# Antibody loops against a STAS/SEC14 domain protein

The target is a STAS/SEC14 domain-containing protein from Alphaproteobacteria: MLTILPSPDHLGAYAISGTLTKEDFDRLIADVDAKLKAHDRIAVMLDLTGFEDITFKAALEDLRYGFGHIRDWTRFKREAVVTDKQWIRTMIHGAGMLLPFIELKTFEPGEQQAAIDWAADIKQPASAS

The starting binder is an antibody Fv, numbered sequentially along each chain: VH: EVQLQESGPSLVKPSQTLSLTCSVTGDDESLLFWSWIRKFPGNKLEYMGYIVYLGSTIYHPSLKSRISITRDTSKNQYYLQLNSVTTEDTATYYCARRLPQYWGQGTSVTVSS VL: DIVLTQSPATLSVTPGDSVSLSCRASQSVSNNLHWYQQKSHESPRLLIKYAKTLMSGIPSRFSGSGSGTDFTLSINSVETEDFGMYFCQQDSGLLFTFGGGTKLEIK

Here is the predicted structure of the unmutated complex.
Amino acid sequence: MLTILPSPDHLGAYAISGTLTKEDFDRLIADVDAKLKAHDRIAVMLDLTGFEDITFKAALEDLRYGFGHIRDWTRFKREAVVTDKQWIRTMIHGAGMLLPFIELKTFEPGEQQAAIDWAADIKQPASAS
Amino acid sequence: EVQLQESGPSLVKPSQTLSLTCSVTGDDESLLFWSWIRKFPGNKLEYMGYIVYLGSTIYHPSLKSRISITRDTSKNQYYLQLNSVTTEDTATYYCARRLPQYWGQGTSVTVSS
Amino acid sequence: DIVLTQSPATLSVTPGDSVSLSCRASQSVSNNLHWYQQKSHESPRLLIKYAKTLMSGIPSRFSGSGSGTDFTLSINSVETEDFGMYFCQQDSGLLFTFGGGTKLEIK
């Protein structure tokens, strides 16, 4: 189940509990796409404290979205992940090594607001003014 | 509805390599963990290692130099390879998925000359 | 490594008794603690996930409690089908580990 949380407009804040389904992922993508349309650079916060699993259909949509937006990857500046699971932290560390243009950071359960604040602290291009 | 089945030798000589296959059938919507677990004589369980859905592997530190877990998603199979076995590797070996919620029925492997 | 210590090692009871099985973690695992039952010649069966969530198809006489380092599996009015081994397992650490098990046997 996906819950979209209150956040600054350039930040997508999401909580995931139980199994992430294709329907949940479609809602996530729609929110992220809206933010990419409104801002040159965005950030994401994922609270995975309640995350248990991902379906094959959701995983397939995750891959399709990534390949379809390969030109936009550098527009994601920060991603904060809230988790109490070390294997998730290890996956995030590995992703950071493969995607050095994104700052990735993990946070403990109960640090959700700190995760939001950290991820929201990004610069927009000065030439937009 | 997901079913797992281990296959491989029931007897392996010391210093040889143990190779097991897990075949997965049924509609498995869960992709997170591809695991191998073993039960020793005396009813002790060991989580040997796992693959996460993006391909990263984690192994028990005592096995790290001898273990390999790999998968072939086109065949819906994954594999355990354990090198340089000793009699202390005698156990029932399980493949397992999800939390794990889904377990194979187990295959008994004896290491003896 | 996160060490899970189960106690008692063996619990002898009469059907109809209520029992509690303990699992203690060497460091906090939050609620990332799961309980399994294994009967002779069978594969382990997941009873309770995330400390307290009863799996579908598991009788309501089973319940879980605890968080952090101290966890309990309770069986209210043990039935003859409940005898066997019980294991806790954690997935908080990078290395997943099992407890040593508690054997529930008929007195």

The site combines target loop residues 51–55 and 84–85 with helical residues including Phe56, Trp87 and Met91. All structures and binding changes here come from a computational model, not from measurement.

## CDR-H2 and CDR-L3

In the first trial, heavy-chain L54F makes the antibody bind better in the prediction. Leu54, in CDR-H2, has no lasting contact, whereas phenylalanine rests against target Met91, plausibly because its larger ring reaches that nonpolar side chain. Backbone hydrogen bonds also appear to target Asp53 and Trp87, while one to Phe56 disappears. L54F joins the parent sequence, the best design so far.

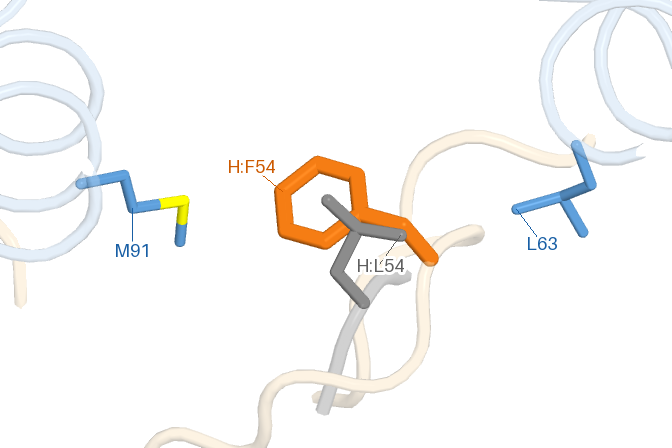
Heavy-chain L54F near target Leu63 and Met91, with the old side chain gray, the new one orange and target residues blue. These views use one predicted model apiece and draw its polar contacts as dashes; the text follows the consensus of the predictions, so the two can differ.

With light-chain S92L in CDR-L3, the complex is predicted to be less stable. Ser92 makes backbone hydrogen bonds to target Gln86 and Trp87. Leucine touches target Asp84 but loses the Trp87 bond, suggesting that bulk disturbs the backbone pairing.

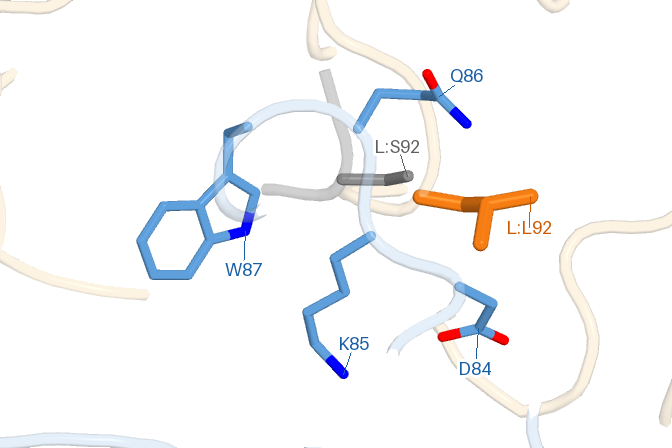
Light-chain S92L beside target Asp84, Lys85, Gln86 and Trp87.

If we introduce light-chain L94F, we see looser predicted binding. Leu94, also in CDR-L3, lies against target Trp87 and Thr90. Phenylalanine keeps only Thr90, so the rigid ring may fit this helix poorly.

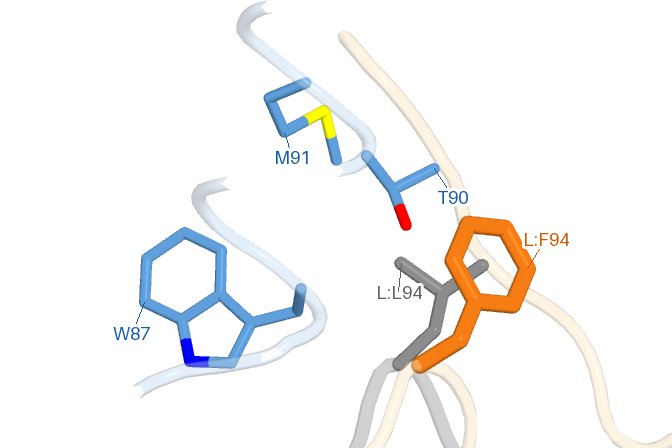
Light-chain L94F beside target Trp87, Thr90 and Met91.

Once heavy-chain Y53R is in the sequence, predicted affinity is far lower. Tyr53, in CDR-H2, contacts target Ile54 and Ala59 and hydrogen-bonds to Asp62. Arginine might seem a natural partner for that acid, but the model cannot place this variant reliably. A flexible, charged side chain may be a poor replacement on the nonpolar patch.

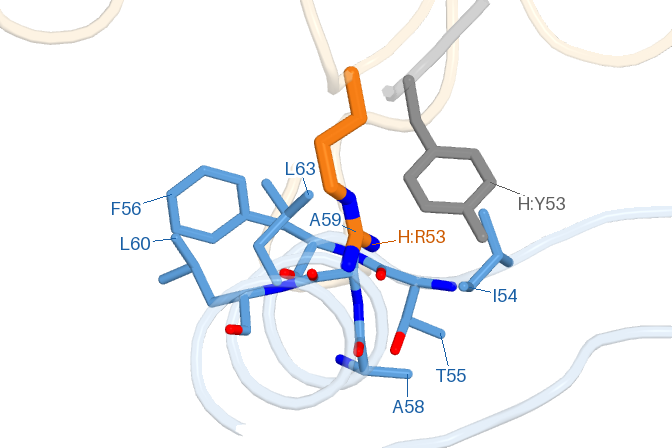
Heavy-chain Y53R, laid onto the parent's pose, near target Ile54, Phe56, Ala59 and Leu63.

## CDR-H1 and CDR-L3

Heavy-chain F33P/light-chain S92F makes modelled binding far worse, leaving the docking uncertain. Proline removes the CDR-H1 ring that meets target Trp87, and phenylalanine adds bulk where Ser92 pairs with the target backbone. Either could be responsible.

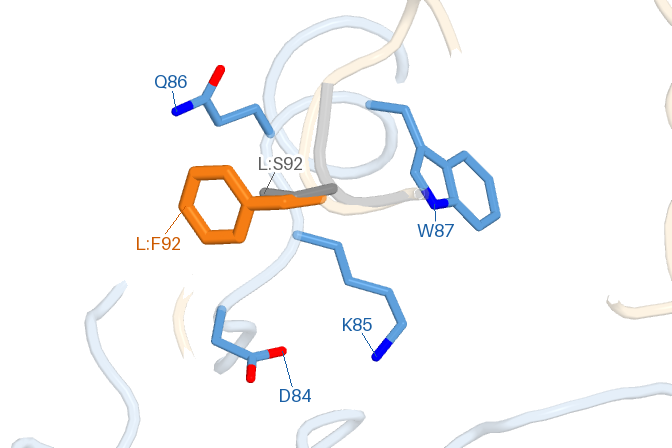
Light-chain S92F, laid onto the parent's pose, near target Asp84, Gln86 and Trp87.

Assuming the binder acquires heavy-chain E29D/light-chain L94D, the computed complex is more stable. In CDR-H1, Glu29 only grazes the target, while the shorter Asp29 settles against target Thr55 and forms a backbone hydrogen bond with Phe56. Light-chain Asp94 gives up target Trp87 but keeps Thr90 and adds a hydrogen bond to it, as suits a carboxylate near a hydroxyl. Their separate contributions are unknown, and both enter the parent sequence.

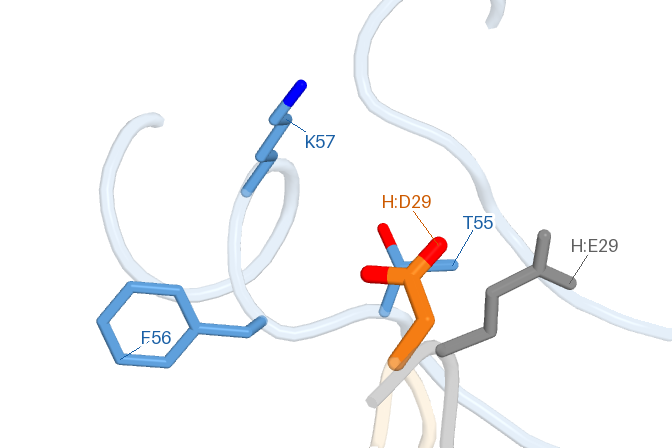
Heavy-chain E29D beside target Thr55, Phe56 and Lys57.

Trying light-chain S92L on this new parent gives looser predicted binding. Leucine again brushes target Asp84 but forfeits serine's hydrogen bonds to the Asp84 and Trp87 backbone. The repeat supports a preference for a small, polar residue.

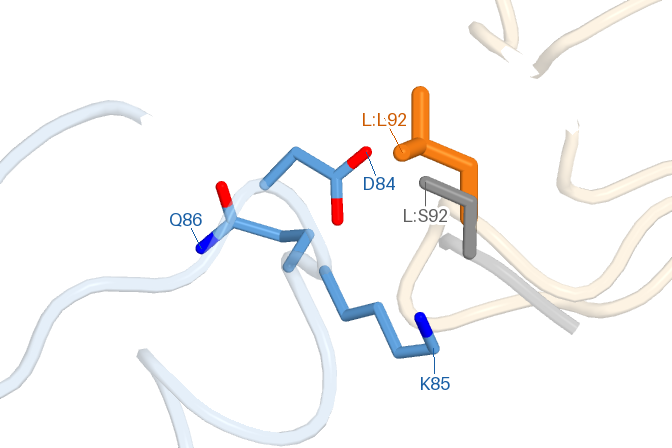
Light-chain S92L beside target Asp84, Lys85 and Gln86.

With heavy-chain L31V/light-chain F96R in place, expected affinity is far lower, and no trustworthy arrangement emerges. In the parent, CDR-H1 Leu31 touches target Phe56 and pairs with the Ile54 backbone, while CDR-L3 Phe96 leans on target Trp87. Replacing that ring with a charge could be costly, though this trial cannot separate the substitutions.

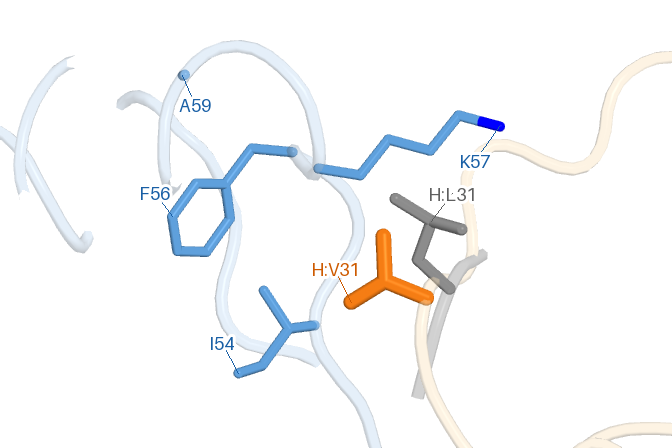
Heavy-chain L31V near target Ile54, Phe56 and Ala59.

## CDR-H2 and CDR-L1

Heavy-chain F54W makes the antibody bind about the same in the model. Tryptophan covers target Met91 just as phenylalanine does, so the extra ring apparently adds little. The parent keeps Phe54.

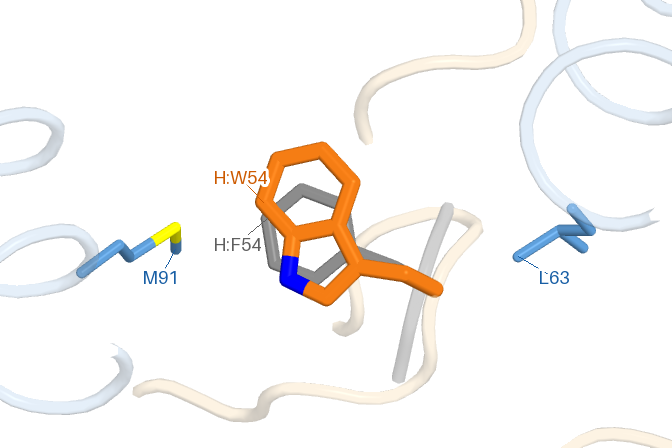
Heavy-chain F54W near target Leu63 and Met91.

Given light-chain N32D in CDR-L1, the predicted complex is far less stable, with no dependable binding geometry. Asn32 hydrogen-bonds to target Asp84 and Lys85. Aspartate has nearly the same shape, but it lacks the amide's hydrogen-bond donor and probably repels Asp84.

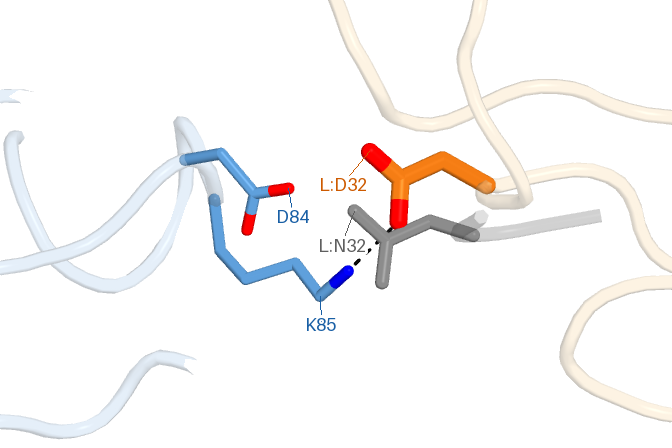
Light-chain N32D beside target Asp84 and Lys85.

## Around target residues 51–62 and 84–91

If we introduce heavy-chain L31V/light-chain D91G, the model shows tighter binding. Val31 keeps leucine's contacts, adds a backbone hydrogen bond to target Asp53, and nestles against Ile54 and Thr55, perhaps because it is more compact. Gly91, in CDR-L3, retains its backbone bond to target Trp87, which needs no side chain. Heavy-chain Arg98 gains a hydrogen bond to target Thr19, and the backbone link to Phe56 passes from heavy-chain Asp29 to Asp28.

Neither substitution earns the credit alone, and both join the parent sequence. Since valine is tolerated here, F96R becomes the likelier cause of the earlier setback.

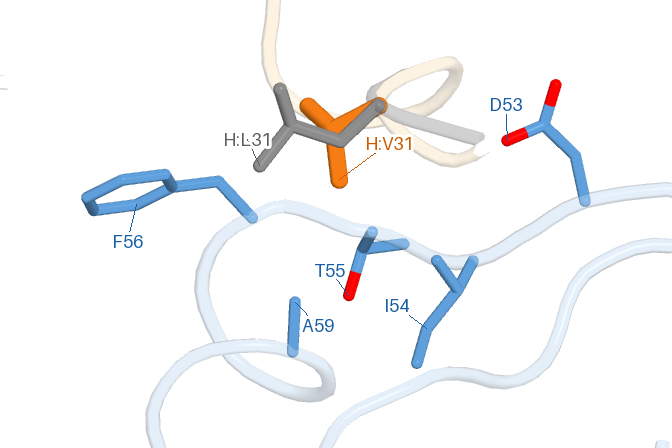
Heavy-chain L31V beside target Asp53, Ile54, Thr55 and Phe56.

Once heavy-chain Y53F is present, computed affinity is lower. Without its hydroxyl, the ring loses the hydrogen bond to target Asp62 and trades Ile54 and Ala59 for Phe56. Heavy-chain Phe54 also leaves target Met91. The hydroxyl seems to hold CDR-H2 in position.

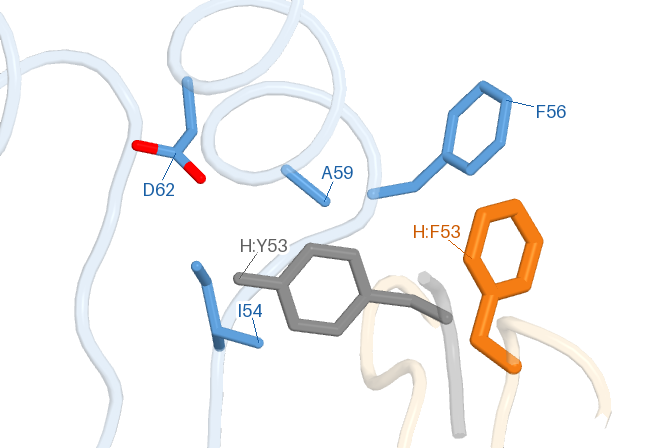
Heavy-chain Y53F near target Ile54, Phe56, Ala59 and Asp62.

Heavy-chain S30K/light-chain S30N makes predicted binding far worse. In CDR-H1, lysine only skims the target, as serine did. In CDR-L1, asparagine stays against target Asp84 but loses serine's hydrogen bond. Some heavy-chain contacts with target Thr55, Phe56 and Met91 also vanish, and the cost cannot be assigned to either substitution.

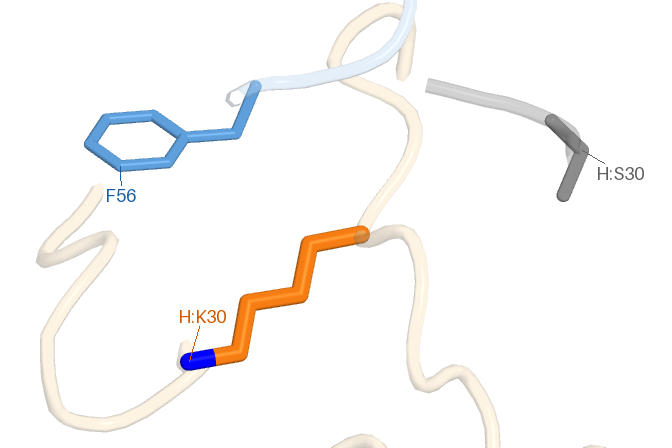
Heavy-chain S30K near target Phe56, with the parent laid onto the new pose.

Should the binder acquire heavy-chain F54V/light-chain Y50Q, the modelled complex is far less stable. Valine has no consistent contact where phenylalanine reached target Met91, and glutamine in CDR-L2 hardly meets target Glu52, which tyrosine lay against. Each removes a broad aromatic surface, and either loss may matter.

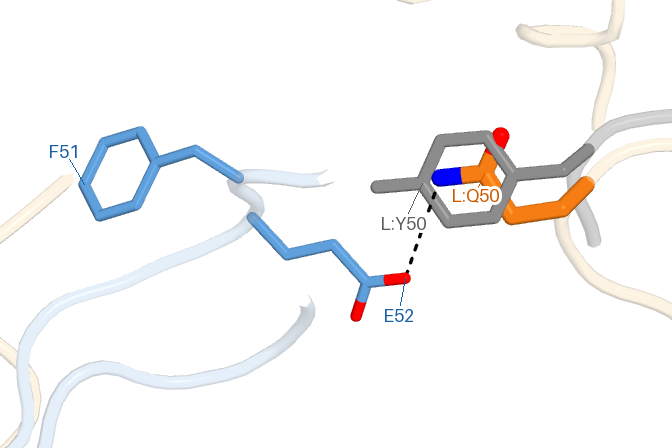
Light-chain Y50Q beside target Phe51 and Glu52.

Introducing heavy-chain D28L/light-chain G91K gives far looser predicted binding. Leu28, in CDR-H1, loses the backbone bond to target Phe56, while light-chain Lys91 bonds through its backbone to target Lys85 instead of Trp87. The antibody shifts, breaking heavy-chain links to target Glu52 and Asp62. A long, positive side chain may be hard to fit at position 91, but its effect is not isolated.

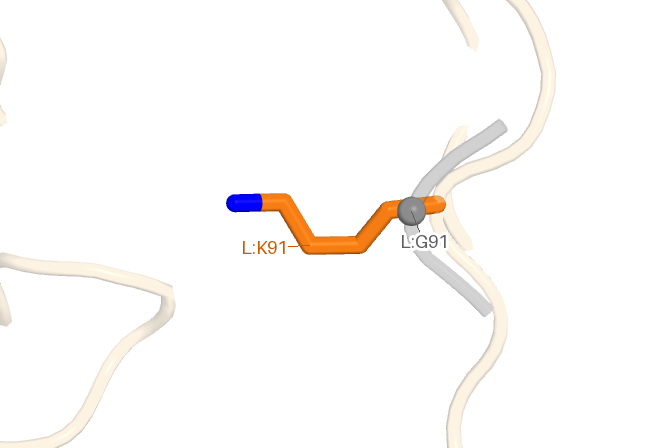
Light-chain G91K, with the parent laid onto the new pose and no target residue close enough to draw.

## What this target wants

The best design carries heavy-chain E29D/L31V/L54F and light-chain D91G/L94D, and is predicted to bind far better than the start: VH: EVQLQESGPSLVKPSQTLSLTCSVTGDDDSVLFWSWIRKFPGNKLEYMGYIVYFGSTIYHPSLKSRISITRDTSKNQYYLQLNSVTTEDTATYYCARRLPQYWGQGTSVTVSS VL: DIVLTQSPATLSVTPGDSVSLSCRASQSVSNNLHWYQQKSHESPRLLIKYAKTLMSGIPSRFSGSGSGTDFTLSINSVETEDFGMYFCQQGSGDLFTFGGGTKLEIK

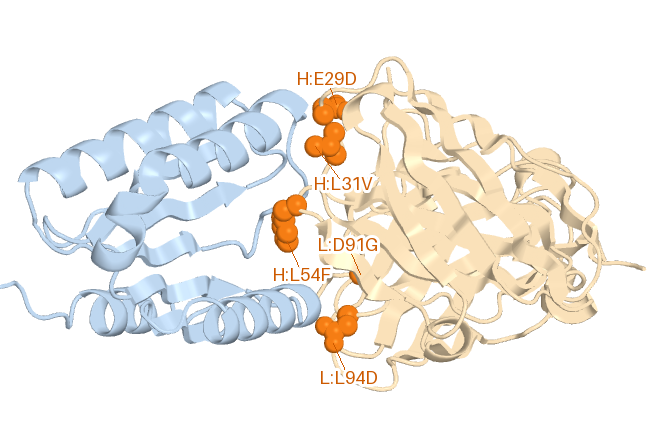
The final complex, with the target pale blue, the binder pale orange and side chains that differ from the start shown as orange spheres.

On the heavy chain, the predictions favor an aromatic residue at 54 over target Met91, and Tyr53 with both its ring and its hydroxyl. Asp29 and compact Val31 suit the target's 53–56 stretch, though each arrived with a partner substitution. Heavy-chain Leu32 and Phe33 join light-chain Phe96 around target Trp87. Heavy-chain Arg98 and light-chain Lys49, never varied, supply positive charge for the target's acidic Glu52–Asp53 patch.

On the light chain, they favor small or polar residues along target 84–90: Ser30, neutral Asn32, Ser92 and, with less certainty about each, Gly91 and Asp94. They disfavor bulk at light-chain 92, phenylalanine at 94, negative charge at 32 beside target Asp84, and stripping the interface of its aromatic rings.